User: A valine sits amid the strands of the site I want to bind on single-stranded DNA-binding protein from Acidithiobacillus.

The target is: MFSKNNAEVIGFLGNDPEVRYSPSGNGVANLRVATSERRKNKDGDYEDHTEWHAVVVLGKQVEHVAKLRKGAYILVEGRLQTRKWQDKEGADRYTTEIVANRVGFLEKKSATDADNEPASEEEGF

My starting minibinder, 94 residues long, is: MKEVIDQMMDILFEFLFLYQDNPEAFGVVRDAIFRDPRYWTEARVRRLFGQIRRAAGLEESEDEEEELRKRRRMEELSRRLDRVARRLGEHHHQ

A model of the two together, with the target as the first chain:
Amino acid sequence: MFSKNNAEVIGFLGNDPEVRYSPSGNGVANLRVATSERRKNKDGDYEDHTEWHAVVVLGKQVEHVAKLRKGAYILVEGRLQTRKWQDKEGADRYTTEIVANRVGFLEKKSATDADNEPASEEEGF
Amino acid sequence: MKEVIDQMMDILFEFLFLYQDNPEAFGVVRDAIFRDPRYWTEARVRRLFGQIRRAAGLEESEDEEEELRKRRRMEELSRRLDRVARRLGEHHHQ
């Protein structure tokens, strides 16, 4: 029997990463990544739809991610996980996040030269 | 006090890696790692321990060898965490 759980998103950080380190140098980071697509609404017009992704990064690679700031353009590859938890009122809640295997840093075009900037060495390609 | 909190953080990261495929336990441990260090008392560490154990008990596995290995690691980490909890209680009394 075969199954596969692999998720990939390319998007922009909504916040600076939240980061913690152990004294031994291992780390964990929480990221919030926005992806957008244009969708046709019921009136036939195109609208932007933004999806927010919770991303967790573990281990030594956290030090590289910690350098990022809100608006960073990144690629995330990992697996989906969903946890069930109960809020203060006892209601079941579900949280789905990507546990990252890899984070790639992509070059974001500036407002003045968006068409021609080559990939930087910090991109994950 | 810093030394005790540092030991606690190392233990929590070991739990995090041990349970990275158990979403509930992973979440509980990650939330603890992001708490302000001053939050932790002996009682609060012991409650965290119970939460981790309960979340770990919800994990289902068809691999008996992996299950036993995780259980042994859980017990080892739990003993270390209990020592941290005791040190926190002693530190606050002194």

How do they meet?

Expert: That valine, target Val28, touches binder Phe13 and Leu16 from helix 1, and Arg30 and Phe34 from helix 2. Around them, the binder makes polar contacts with target Ser24, Arg79 and Glu97, among others. All structures and outcomes here are computed predictions, and none has been confirmed by experiment.

User: What happens with Met9→Phe, Glu24→Arg and Phe34→Ile in the binder?

Expert: This variant underperforms badly in silico, with no reliable placement on the target. Binder Met9 and Glu24 only graze the target, whereas Phe34 rests against target Glu18, Val19, Arg20, Val28 and Asn30. Losing that broad ring is a plausible cause, though the changes cannot be separated.

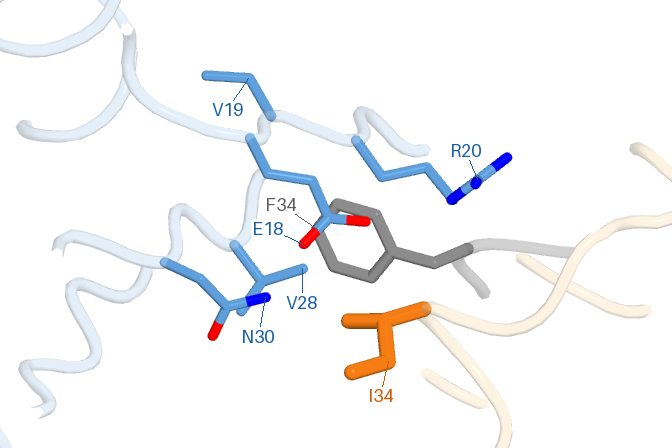
Phe34→Ile, with the old side chain gray, the new one orange, and target Glu18, Val19, Arg20, Val28 and Asn30 blue. The close-ups each come from a single predicted structure, whose polar contacts are dashed; the discussion ignores those that don't recur across predictions.

User: And Asp21→Phe with Arg30→Tyr?

Expert: By the model, it is far less likely to bind than the start, and its position is uncertain. Binder Asp21, in the loop after helix 1, forms a salt bridge with target Arg79, as binder Arg30 does with target Glu97. Neutral aromatic rings can supply neither charge pair.

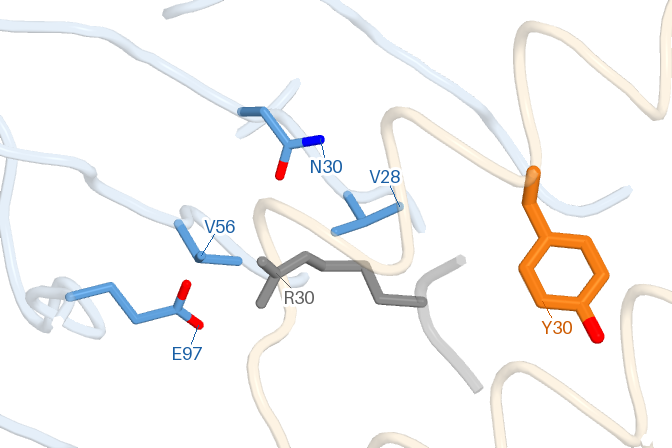
Arg30→Tyr, overlaid on the earlier pose, with target Val28, Asn30, Val56 and Glu97.

User: What about Asp10→Glu and Ala32→Phe?

Expert: The pair is predicted to boost binding and becomes the current lead. In helix 1, the longer Glu10 keeps aspartate's contact with target Pro23 and its hydrogen bonds to target Ser24. Binder position 32, in helix 2, has no lasting contact either way. Binder Met9 settles against target Pro23 while binder Phe13 leaves target Arg20, but these shifts do not clearly explain the gain.

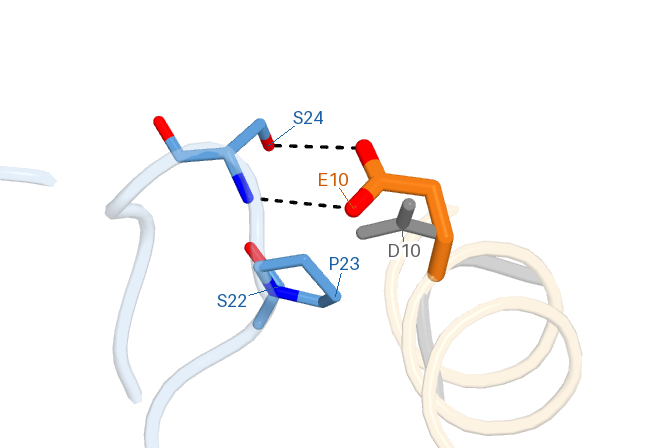
Asp10→Glu beside target Ser22, Pro23 and Ser24.

User: How do Leu16→Pro and Phe34→Asp fare?

Expert: They sharply diminish predicted binding, leaving no dependable pose. Binder Leu16 normally covers target Val28 and Leu58, and proline probably distorts its helix. Aspartate replaces the Phe34 ring with a negative charge near target Glu18.

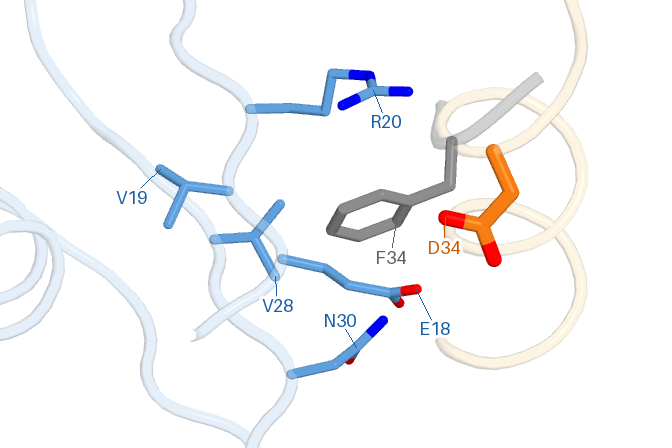
Phe34→Asp, overlaid on the earlier pose, with target Glu18, Arg20 and Val28.

User: And Asp6→Gly, Phe13→Glu and Phe34→Val?

Expert: The model finds this variant far less likely to bind and cannot place it reliably. Glycine removes a side chain that touches target Pro23, and both rings flanking target Val28 disappear. Burying glutamate where binder Phe13 sits is probably costly.

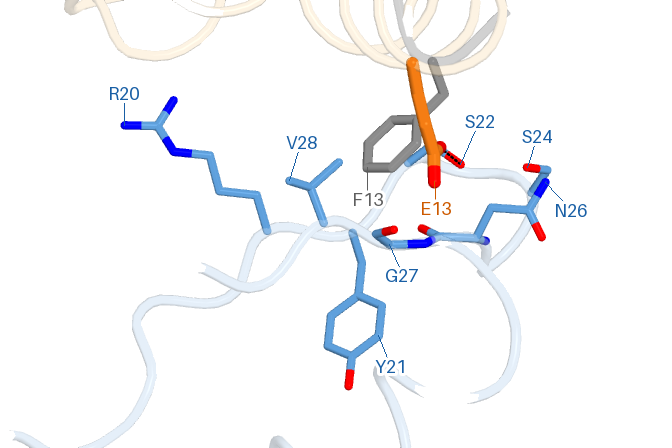
Phe13→Glu with target Tyr21, Ser22, Asn26, Gly27 and Val28.

User: What of Glu10→Asp, Phe17→Leu and Phe34→Tyr?

Expert: In silico, it underperforms the current lead. Binder Asp10 keeps the same contacts. In helix 1, the smaller Leu17 holds target Leu58 but no longer reaches target Asn26 or Gly59. Binder Tyr34 adds hydrogen bonds to the backbone of target Glu18 and Val28 but loses target Val19. The new bonds may not repay the lost packing.

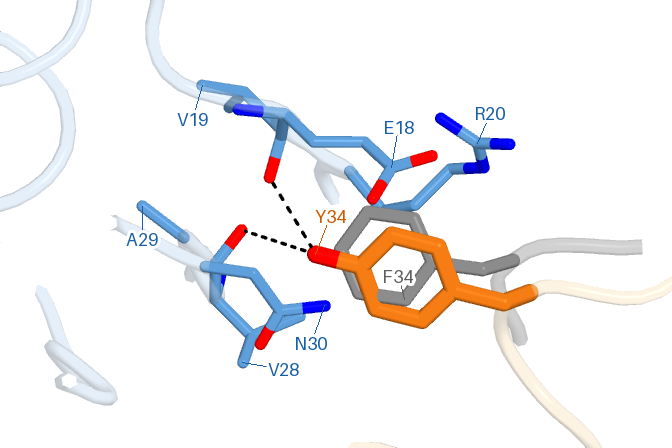
Phe34→Tyr among target Glu18, Val19, Arg20, Val28 and Asn30.

User: What do Gln20→Arg and Arg54→Tyr do?

Expert: Predicted binding is about the same, so the current lead stays. Binder loop position 20 bonds to target Arg79 and Gln81 through its backbone, which arginine preserves along with the contact on target Leu58, despite bringing a like charge near Arg79. Binder position 54, in helix 3, stays off the interface.

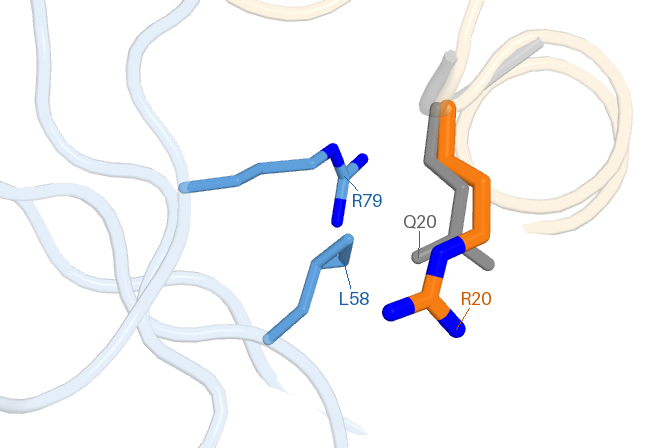
Gln20→Arg near target Leu58 and Arg79.

User: And Phe13→Trp, Gln20→Tyr and Asp31→Ser?

Expert: Together they are predicted to diminish binding greatly. The bulkier binder Trp13 loses target Tyr21 and Val28, and binder Tyr20 loses target Leu58 and Gln81. Serine in helix 2 gives up Asp31's salt bridge with target Arg83, and the bridge from binder Asp21 to target Arg79 also goes. The losses are too widespread to assign to one change.

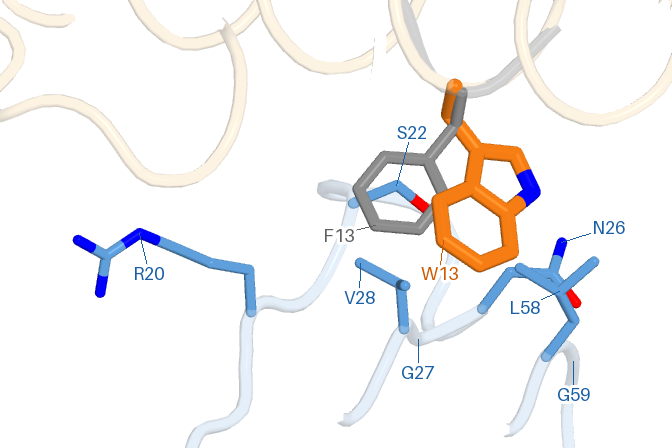
Phe13→Trp with target Ser22, Asn26, Gly27 and Val28.

User: How about Asp6→Lys, Glu10→Tyr and Leu16→Tyr?

Expert: This helix 1 variant underperforms by a wide margin in silico. All three positions keep their packing partners, but binder Tyr10 loses the hydrogen bonds to target Ser24. Binder Phe13 also loses target Asn26, and binder Phe17 loses target Leu58, perhaps because the larger Tyr16 crowds them.

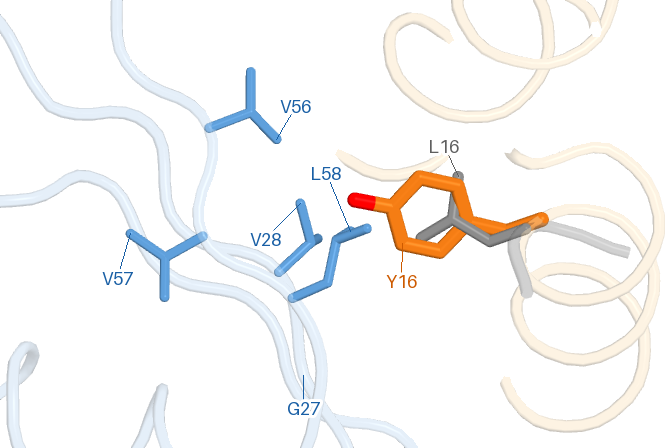
Leu16→Tyr against target Val28, Val56 and Leu58.

User: What follows from Glu10→Lys, Phe13→Met and Leu16→Met?

Expert: Binding becomes much less likely, by the model. The methionines retain most of the packing, but lysine merely brushes target Ser22 and Pro23, without bonding to Ser24. That target loop seems to prefer a hydrogen-bond acceptor, although the flexible methionines may also contribute to the drop.

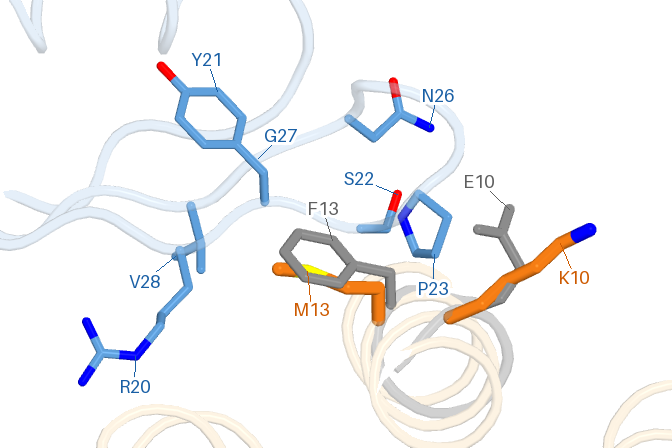
Phe13→Met and Glu10→Lys with target Tyr21, Ser22, Pro23 and Val28.

User: And Arg35→Leu with Glu65→Arg?

Expert: The prediction hardly moves, and neither is kept. Binder position 35, in a loop, and position 65, in helix 4, make no lasting target contact before or after.

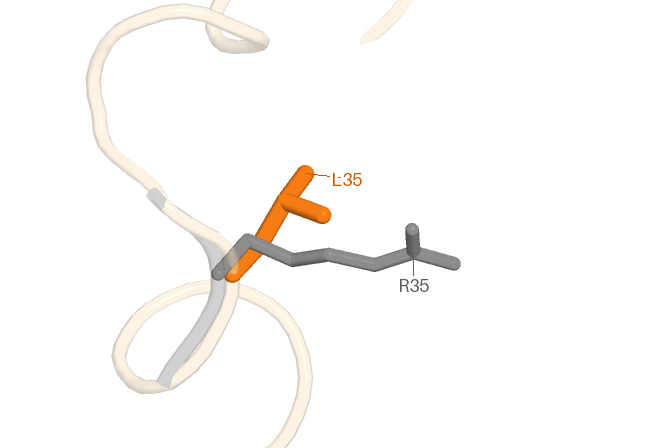
Arg35→Leu, with no target residue close enough to draw.

User: What about Asp21→Pro and Pro23→Glu?

Expert: This variant is predicted to diminish binding. Binder Pro21 gives up the salt bridge with target Arg79 and only skims target Gln81. In helix 2, binder Glu23 lies against target Gln81, Thr82 and Arg83 just as proline does, so the missing charge pair is the likelier cause.

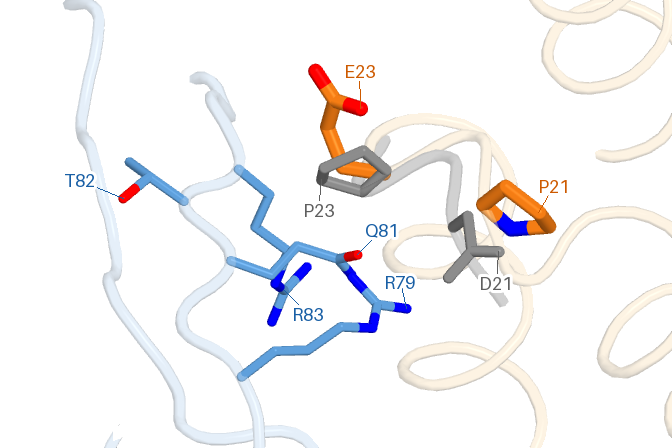
Pro23→Glu and Asp21→Pro beside target Arg79, Gln81, Thr82 and Arg83.

User: How do Ile5→Glu, Gln20→Arg and Arg35→Ala compare?

Expert: They roughly tie with the current lead in silico and are not adopted. Binder Arg20 again preserves the backbone bonds to target Arg79 and Gln81 and the contact with target Leu58. Binder positions 5, in helix 1, and 35 remain outside the interface.

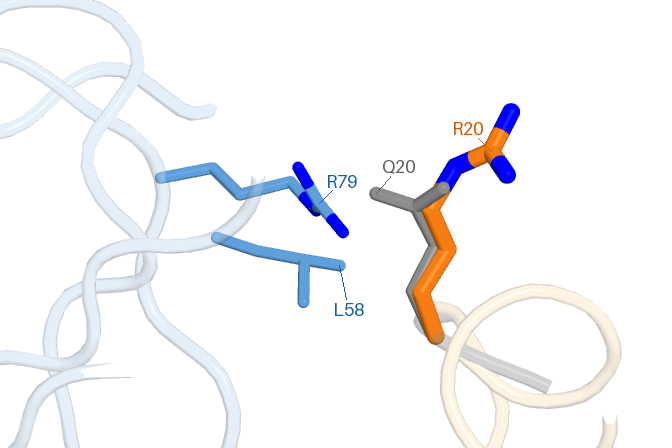
Gln20→Arg alongside target Leu58 and Arg79.

User: And Phe13→Ile, Leu16→Phe and Phe26→Val?

Expert: The model expects a steep fall in binding. Binder Ile13 keeps target Tyr21 and Ser22 but misses Asn26, Gly27 and Val28. In helix 2, binder Val26 no longer reaches target Val56, while binder Phe16 keeps leucine's partners. Every replacement is hydrophobic, which suggests that shape and reach matter too.

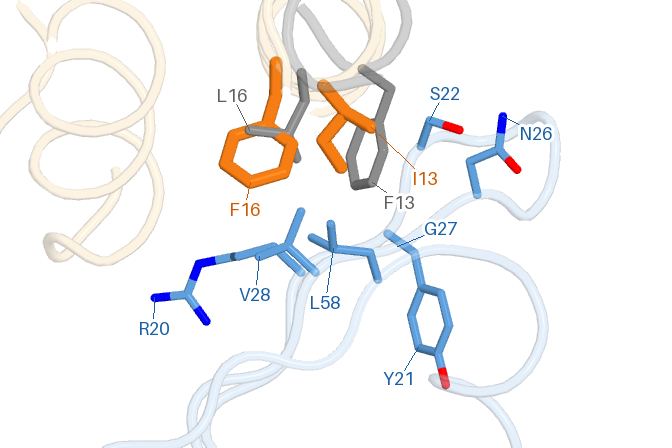
Phe13→Ile and Leu16→Phe with target Tyr21, Ser22, Val28 and Leu58.

User: What do Ile5→Glu and Thr41→Asn do?

Expert: They leave predicted binding essentially unchanged, so the current lead stands. Neither binder position 5 nor loop position 41 holds a target contact, with the old side chain or the new.

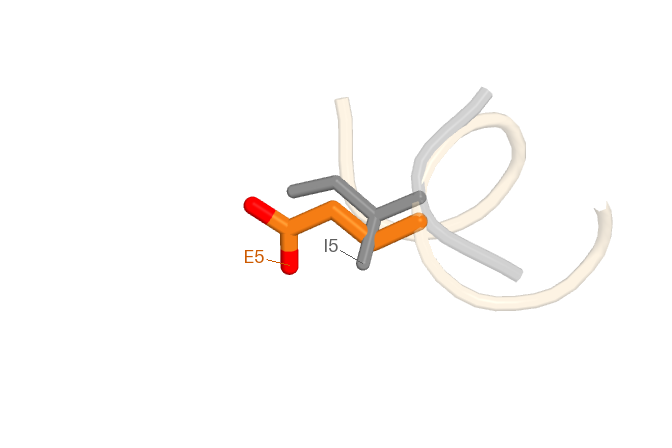
Ile5→Glu, with no target residue near enough to show.

User: And Arg35→Leu, Thr41→Asn and Ala55→Tyr?

Expert: This variant outperforms the current lead in silico and replaces it. The two loop positions still make no lasting contact, while Tyr55, in helix 3, just reaches target Lys84. Binder Glu24 gains a hydrogen bond to that lysine's backbone, and binder Phe13 regains target Arg20. Both loop changes appear in earlier neutral variants, which hints at a role for the tyrosine, but no variant isolates it.

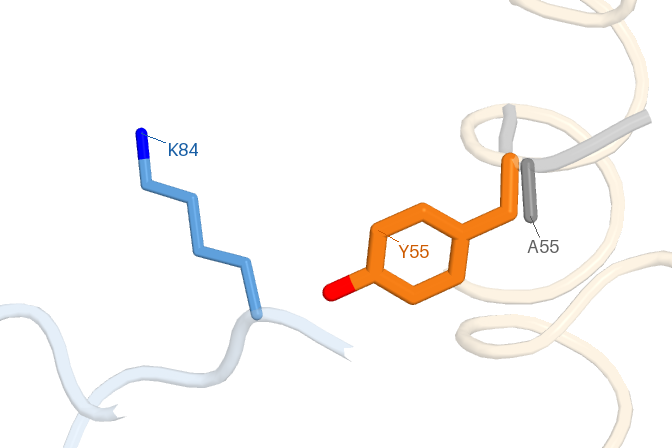
Ala55→Tyr near target Lys84.

User: Which design is best overall?

Expert: By prediction, this latest one, which adds Asp10→Glu, Ala32→Phe, Arg35→Leu, Thr41→Asn and Ala55→Tyr to the start. It outperforms the start in silico, with a confidently modelled interface.

Its sequence is: MKEVIDQMMEILFEFLFLYQDNPEAFGVVRDFIFLDPRYWNEARVRRLFGQIRRYAGLEESEDEEEELRKRRRMEELSRRLDRVARRLGEHHHQ

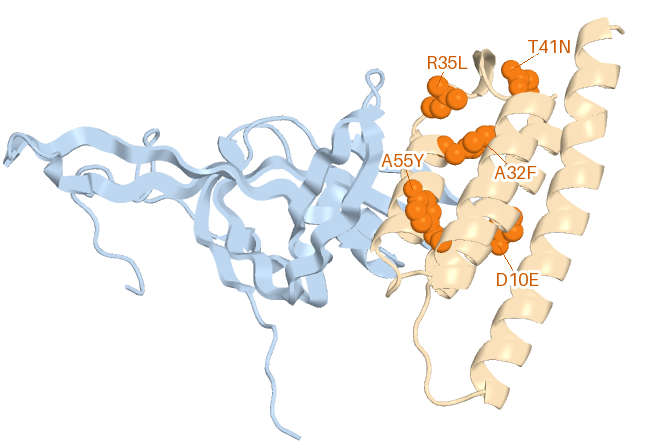
The final complex, with the target pale blue, the binder pale orange and side chains that differ from the start as orange spheres.

User: What does this target want from a binder?

Expert: The predictions favor a hydrophobic core over target Val28, Val56 and Leu58 and their neighbors, built from phenylalanines at binder positions 13, 17, 26 and 34 and leucine at 16. Around it, they favor an acidic side chain at binder position 10 for target Ser24, and salt bridges from binder Asp21, Arg30 and Asp31 to target Arg79, Glu97 and Arg83, respectively. Binder position 20 bonds through its backbone and accepts glutamine or arginine.

Because the changes come in groups, each preference is an inference. The predictions argue against shrinking, enlarging or charging the core rings, putting proline in helix 1, and removing the acid at position 10 or the salt bridges. They favor keeping that core and its polar rim intact while varying the positions at the edge.